# Swaps in a minibinder against a SUKH-3 immunity protein

The binder covers a target surface where a helical patch of leucine, alanine and phenylalanine lies beside loops and strands carrying several acidic side chains. The target is the SUKH-3 immunity protein of a toxin-antitoxin system from Actinomycetes, possibly a single domain of it. Nothing here was measured experimentally: the structures and the effects on binding are all computational predictions.

Target sequence: MTPDEATEVARSCPPVSLPEDVRRVLTAVGWRSDRDVSAWVSTWLRDLYAGIPGSADRLPIHPAARELLDEFGGLSFRQLKQPGSTSGGYDVQVWPTEGRVLVDLFVAFGTDIGVPVFPLAWYEDGPGDIVCAADGRVYLLHEAGEFLIGATPDEAIIRLVRGEPFTPVDDHGEPLRH

Starting binder, 75 residues: SAIMRALRMQKRFLWLAGKAEDFPGDEEIKELVERSQAALDRLMAGEMTEEVFEELEELLEELEEAVEEAREAAQ

The two are predicted to dock like this:
């Protein structure tokens, strides 16, 4: 799917209303419900692919990741802190991030779960890499393992901002059973 | 998987090695970076044993501590 087709699909979906607590955090760092940084994302993609030989072929951006970055790219926020819990309270930097893009990591994970993934964000705890799968699932790749953040982009944004715990997954990207 | 574990450790190493560049005169940090790179090279060459994983994990913990200590001393 081309970048233009990805944008077209995004416009045809009804807007998803984010919860008030999530909107407050995002708005404080520059988010608006009509935010569109697609021109900036195109520039960043050009720079990424020019800077890492072969990456355009190995790590092509897919529509789900493009839609997320067009809305949230360039934002940095701190998770809300869950009361009485150790989860939450960490920084999230949506792409572009200061960290090096390790193409092999994302290719290997995409192979394991059977769908391509693209990097979305840097997560302070770990640190970790937050990635979007082509079917919209969002994962954390962490030194302790791989975790499902959300089954959809909206669910993932909500859980990220709220600082909710993430779900460990097996080698195929499926939530662990006991 | 062993491959994913090795790649996650490579990512952590690259992050720490990048921070280590702020302290080029620190011999402990330099030695830890070199030893960490050597252990990572063994993993990436296919020596993916628990012994090598544990060795690299320990080296990365020491490197992180050394970098943090150097950062605090420079404040």
């Amino acid at each position: 799917m081309t970048p233009d087709e990805a944008t077209e699909v995004a416009r045809s979906c009804p807007p998803v209303s984010l919860p008030e607590d999530v909107r407050r955090v995002l708005t404080a760092v520059g988010w608006r419900s009509d935010r569109d940084v697609s021109a900036w994302v195109s520039t960043w993609l050009r720079d990424l692919y020019a800077g890492i030989p072969g990456s355009a072929d190995r790590l092509p951006i897919h529509p789900a990741a493009r839609e997320l970055l067009d809305e949230f790219g360039g934002l940095s926020f701190r998770q809300l802190k869950q009361p009485g819990s150790t989860s939450g309270g960490y920084d999230v930097q949506v792409w572009p991030t200061e960290g090096r893009v390790l193409v092999d990591l994302f290719v290997a994970f995409g192979t394991d779960i059977g769908v391509p993934v693209f990097p979305l964000a840097w997560y302070e705890d770990g640190p970790g890499d937050i990635v979007c799968a082509a079917d919209g699932r969002v994962y954390l790749l962490h030194e302790a393992g791989e975790f499902l953040i959300g089954a959809t982009p909206d669910e993932a944004i909500i859980r990220l901002v709220r600082g909710e715990p993430f779900t460990p997954v097996d080698d195929h990207g499926e939530p662990l059973r006991h | 998987s062993a491959i994913m574990r090795a790649l996650r450790m490579q990512k952590r190493f690259l992050w720490l090695a990048g921070k280590a560049e702020d302290f080029p005169g620190d011999e402990e940090i330099k030695e830890l970076v070199e030893r960490s790179q050597a252990a990572l090279d063994r993993l990436m060459a296919g020596e993916m044993t628990e012994e090598v994983f544990e060795e690299l994990e320990e080296l990365l913990e020491e490197l992180e501590e050394a970098v943090e200590e150097a950062r605090e001393a420079a404040q």

The binder docks through its first helix. Its Met4 and Leu7 lie against the target's helical patch, while Arg8, Lys11 and Arg12 form salt bridges with the target's Glu146, Asp129 and Glu143, respectively. Each trial is compared with the reference, the best design up to that point.

## Trial 1: K11Y

With K11Y, predicted affinity falls. The binder's Lys11, in the first helix, packs against the target's Leu102 and pairs with Asp129. Tyrosine is bulkier and uncharged, so it cannot keep that salt bridge, a plausible cause of the loss. The variant has no reliable docked arrangement from which to read new contacts.

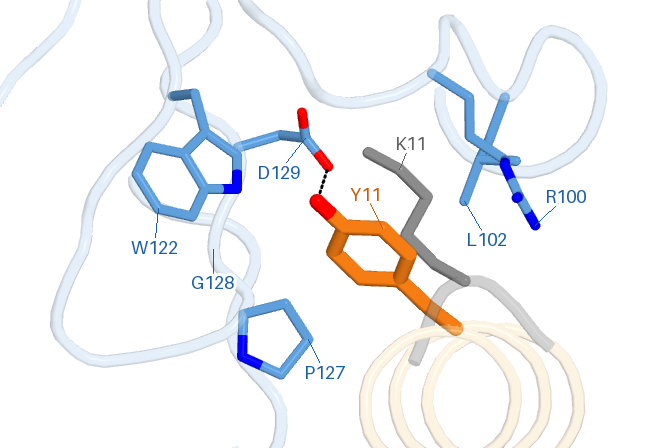
K11Y near the target's Leu102, Trp122 and Asp129, with the old side chain gray, the new one orange and target residues blue. In every panel, a dashed line is a polar contact in that particular model; the discussion ignores those that don't recur across predictions.

## Trial 2: M4E

M4E makes the modelled interaction weaker. The binder's Met4 rests on the target's Leu105, Ala108, Phe109 and Glu146. Glutamate would bring a negative charge to a mostly nonpolar patch with an acidic rim, which probably suits it poorly, although the variant's placement is too uncertain to show this.

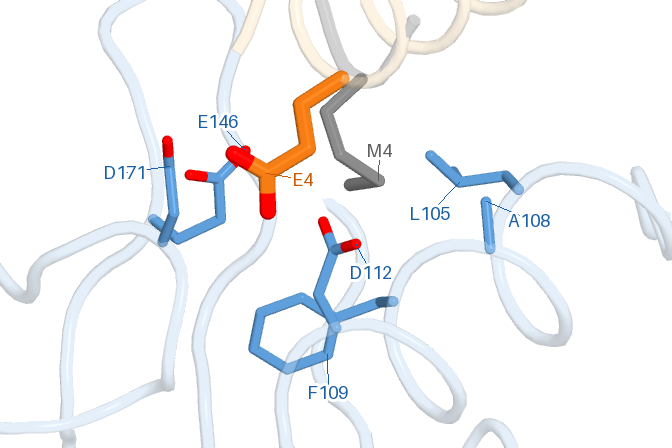
M4E laid onto the earlier design's pose, near the target's Leu105, Ala108, Phe109 and Glu146.

## Trial 3: M4K

The M4K variant is predicted to bind more weakly. Lysine could in principle pair with the target's Glu146, but no dependable pose emerges to replace the methionine's packing. Since both charges fare badly, the patch around the target's Ala108 and Phe109 appears to favor a nonpolar partner.

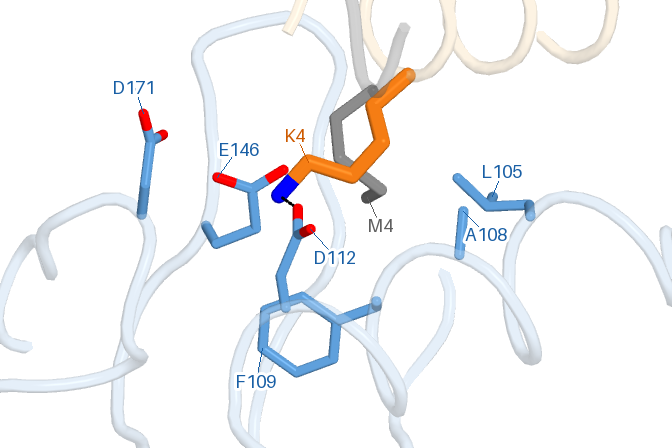
M4K beside the target's Leu105, Ala108, Phe109 and Glu146.

## Trial 4: L7M

Swapping in L7M, the modelled interface deteriorates. The binder's Leu7, one helical turn from Met4, sits against the target's Asp104 and Leu105. Methionine is also hydrophobic, but it is unbranched and more flexible, and the variant's docking is uncertain. Leucine's shape may matter as much as its nonpolar character.

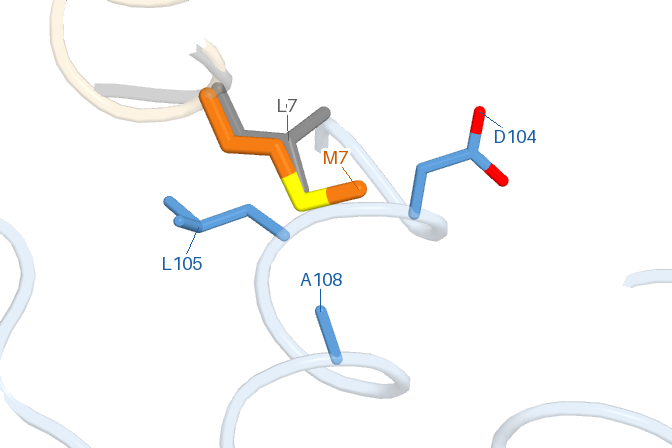
L7M laid onto the earlier design's pose, near the target's Asp104, Leu105 and Ala108.

## Trial 5: L7R

Predicted affinity decreases with L7R. Arginine might seem a natural partner for the target's Asp104, yet the variant finds no convincing position on the target. A long, charged side chain is probably a poor substitute for leucine's compact fit against Asp104 and Leu105.

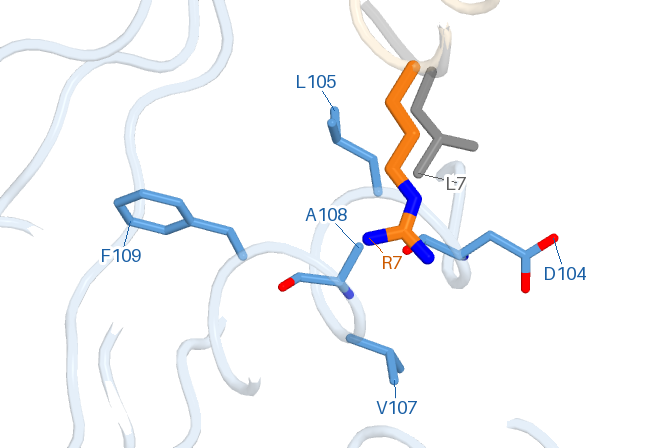
L7R laid onto the earlier design's pose, near the target's Asp104, Leu105 and Phe109.

## Trial 6: Q10K

Q10K makes the modelled interaction stronger and becomes the reference. The binder's Gln10 leans on the target's Leu102, and Lys10 does the same. Lysine's hydrocarbon stem is suited to lying along a leucine, but no new contact appears, so the contacts leave the gain unexplained.

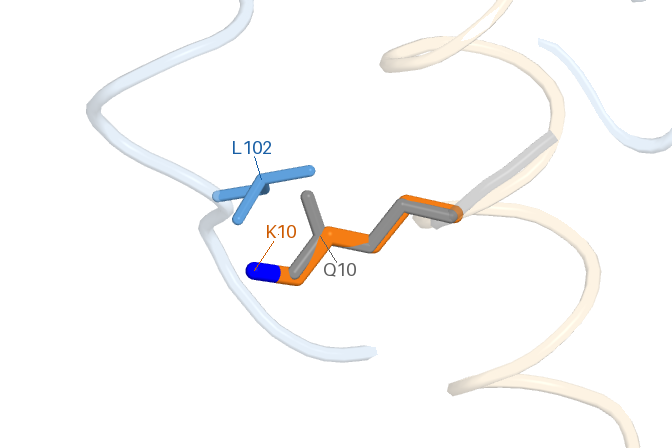
Q10K next to the target's Leu102.

## Trial 7: R35E

R35E leaves predicted affinity essentially unchanged, and the swap is not kept. Position 35 is in the binder's second helix, where neither arginine nor glutamate makes lasting contact with the target. That probably explains why even a charge reversal matters so little.

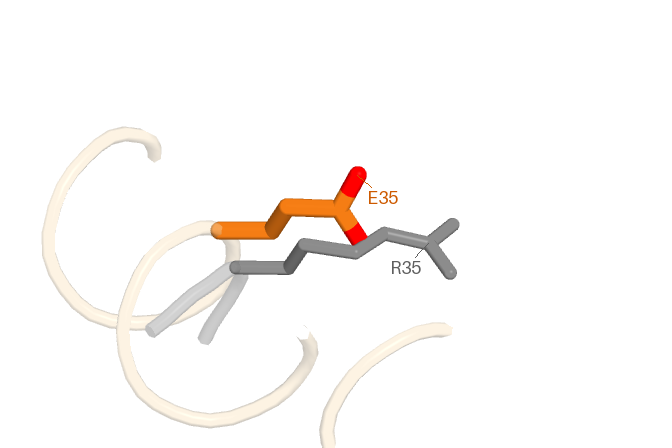
R35E, with no target residue close enough to be drawn.

## Trial 8: R12M

With R12M the modelled interface holds about level, so Arg12 stays. That first-helix arginine packs against the target's Glu143 and forms a salt bridge with it, whereas methionine only grazes Gly126, Pro127 and Glu143. The binder's Arg8 also loses its packing against the target's His142. The salt bridge at position 12 therefore seems to contribute little by itself.

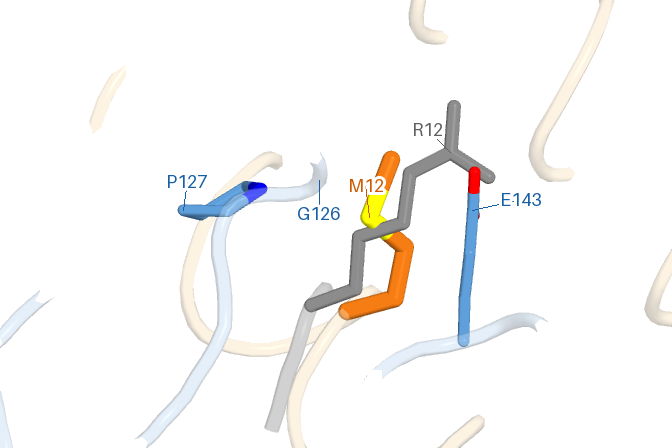
R12M near the target's Gly126, Pro127 and Glu143.

## Trial 9: R12K

Predicted affinity rises with R12K, which joins Q10K in the reference. Lys12 keeps both the packing and the salt bridge with the target's Glu143, and adds a hydrogen bond to the backbone of Gly126. Elsewhere, the binder's Ser1 gains a hydrogen bond to the target's Asp112, while Arg8 stops packing against Glu143. The new backbone bond, which neither arginine nor methionine makes, is a plausible source of the gain.

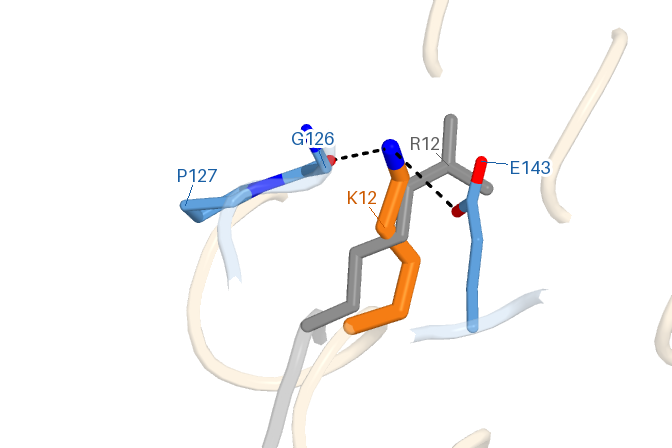
R12K near the target's Gly126, Pro127 and Glu143.

## Trial 10: M4F

M4F makes the modelled interaction much weaker. The methionine's contacts with the target's Leu105, Ala108, Phe109 and Glu146 give way to an unreliable pose. Phenylalanine is nonpolar, but its broad, rigid ring may be too large for the space between binder and target.

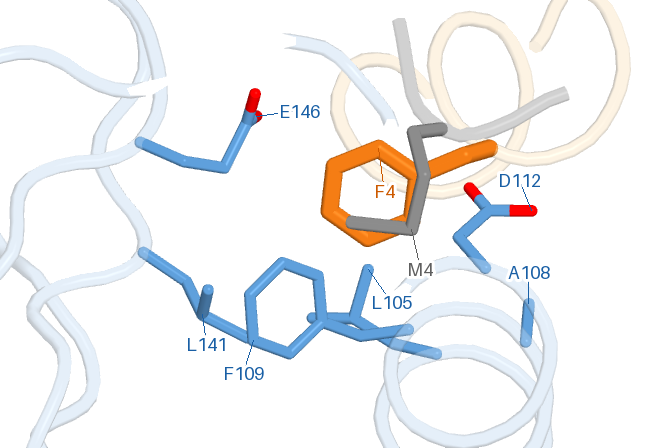
M4F among the target's Leu105, Ala108, Phe109 and Leu141.

## Trial 11: K10R

Predicted affinity falls sharply with K10R. The binder's Lys10 lies against the target's Leu102, while arginine gives up that contact and forms a salt bridge with Asp104. Positive charge alone is evidently not enough here. The Leu102 packing, shared by glutamine and lysine, may be worth more than the new ion pair.

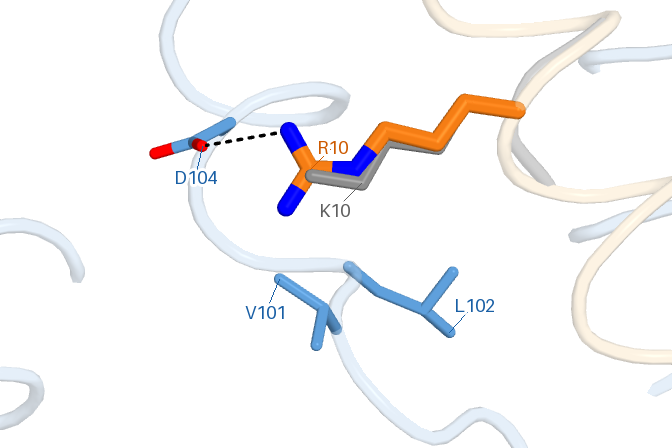
K10R near the target's Val101, Leu102 and Asp104.

## Trial 12: R8H

The modelled interface deteriorates with R8H. The binder's Arg8 hydrogen-bonds to the backbone of the target's His142, packs on Gly145 and Glu146, and forms a salt bridge with Glu146. Histidine keeps the backbone bond and rests against Leu105, Leu141, His142 and Glu143, but offers Glu146 only a hydrogen bond.

The binder's Lys11 also loses contact with Leu102, and Lys12 loses its bond to Gly126 and its packing on Glu143. The shorter, mostly neutral side chain probably costs both the ion pair and some of its neighbors' fit.

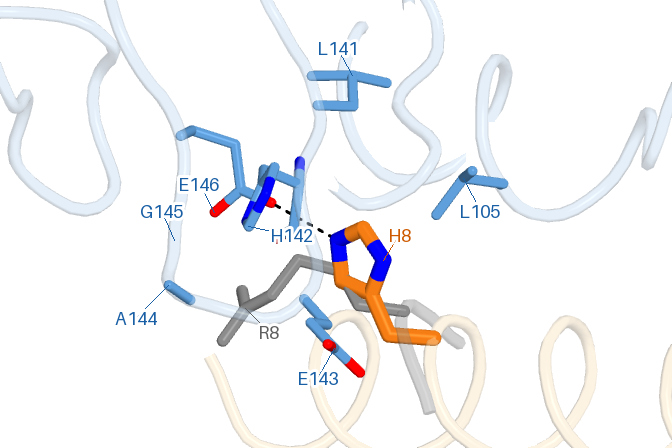
R8H near the target's Leu105, Leu141, His142, Glu143 and Glu146.

## Trial 13: R8M

R8M is predicted to bind more weakly. Methionine settles against the target's Leu105, Leu141 and His142, but can make neither arginine's hydrogen bond to the His142 backbone nor its salt bridge with Glu146. The binder's Lys11 shifts its packing from Leu102 to Asp129. As with histidine, added nonpolar contact does not seem to repay the lost ion pair.

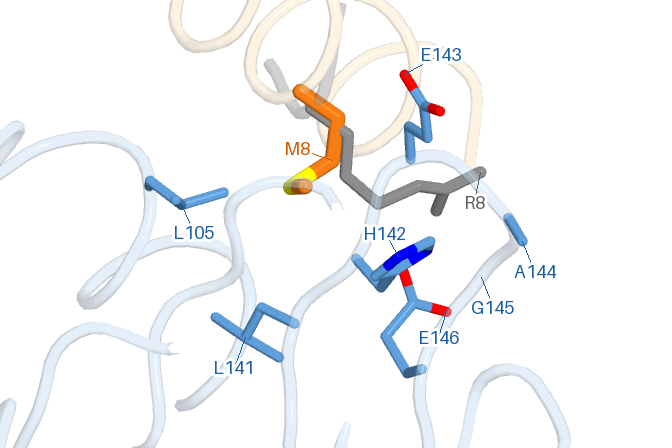
R8M near the target's Leu105, Leu141, His142 and Glu146.

## Trial 14: L7V

L7V brings a large decrease in predicted affinity. Valine is shorter than leucine and branches closer to the backbone, so it may fail to reach the target's Asp104 and Leu105. Its placement is too uncertain to confirm that. Together with methionine and arginine, it suggests that this site depends on leucine's particular length and shape.

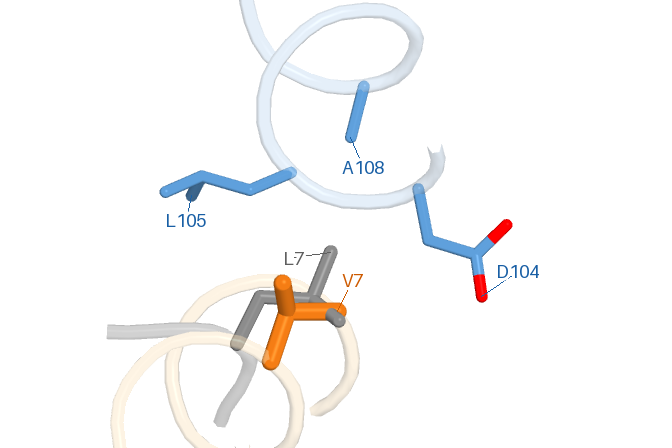
L7V near the target's Asp104, Leu105 and Ala108.

## Trial 15: M4V

The modelled interface improves with M4V, and the swap enters the reference. Valine keeps methionine's contacts with the target's Ala108 and Phe109 while giving up Leu105 and Glu146. The binder's Ser1 gains a hydrogen bond from its backbone to Asp112, and Arg8 gains one to the backbone of Glu143.

A compact nonpolar side chain may let this end of the helix seat better. That reading also fits the losses with charged glutamate and lysine and with bulky phenylalanine.

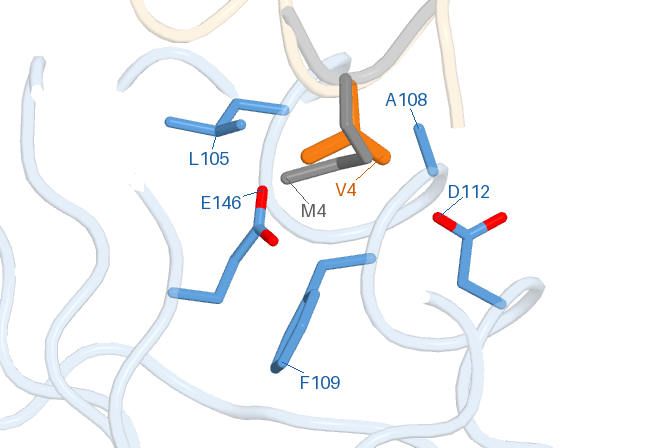
M4V near the target's Leu105, Ala108, Phe109 and Asp112.

## Trial 16: R8M

Made on the reference that now carries Val4, R8M again lowers predicted affinity. Arginine's hydrogen bonds to the backbone of the target's His142 and Glu143 disappear, along with its salt bridge to Glu146. Methionine packs against Leu105, Leu141 and His142, and the binder's Lys11 adds packing on Asp129. Arginine's polar contacts appear to matter in both backgrounds.

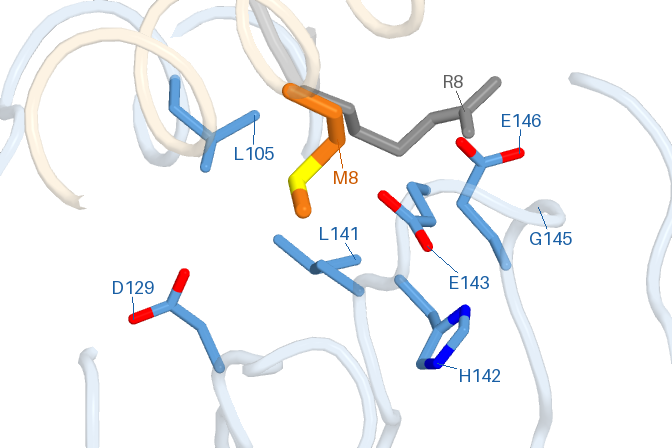
R8M near the target's Leu105, Asp129, His142, Glu143 and Glu146.

## Trial 17: V52T

V52T makes no clear difference to the modelled interaction and is not carried forward. Position 52 lies in the binder's third helix, where neither valine nor the similarly shaped, more polar threonine stays in touch with the target. Val4 picks up a contact with the target's Glu146, without evident benefit.

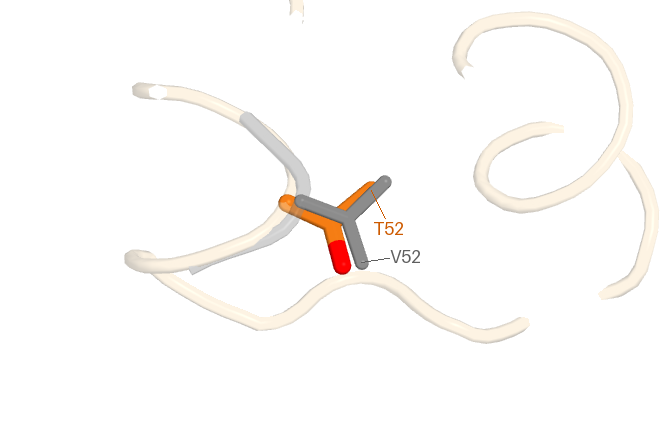
V52T, with no target residue near enough to be drawn.

## The design with M4V/Q10K/R12K

The best design overall carries M4V/Q10K/R12K. It is predicted to bind much more tightly than the starting binder, and its interface is modelled with confidence.

Final sequence: SAIVRALRMKKKFLWLAGKAEDFPGDEEIKELVERSQAALDRLMAGEMTEEVFEELEELLEELEEAVEEAREAAQ

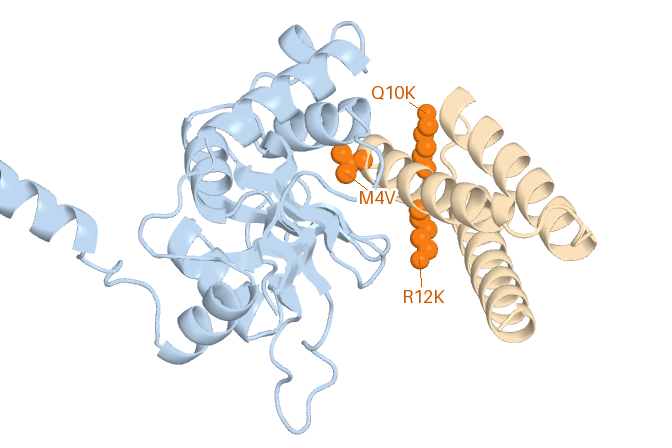
The whole final complex, with the target pale blue, the binder pale orange and the side chains changed by M4V/Q10K/R12K as orange spheres.

## What this target wants from a binder

The predictions favor a helix with closely fitted nonpolar side chains on the target's helical patch. Binder position 4 does best with a small hydrophobic residue, valine, against Ala108 and Phe109. Position 7 favors leucine against Asp104 and Leu105.

Beside these, the predictions favor particular basic residues. Arg8 pairs with the target's Glu146 and bonds to the backbone of His142 and Glu143. Lys10 and Lys11 lie against Leu102, with Lys11 also pairing with Asp129, and Lys12 links Glu143 to the Gly126 backbone. At the ends of the interface, the binder's Ser1 bonds to Asp112 and Asp171, and Trp15 rests on Trp122 and Pro127, though neither was varied.

The predictions argue against charge or a large ring at position 4, any of the tested replacements for Leu7, and loss of the positive charge at positions 8 and 11. They also warn against treating lysine and arginine as interchangeable, since lysine does better at positions 10 and 12, and arginine at position 10 is very costly despite its salt bridge.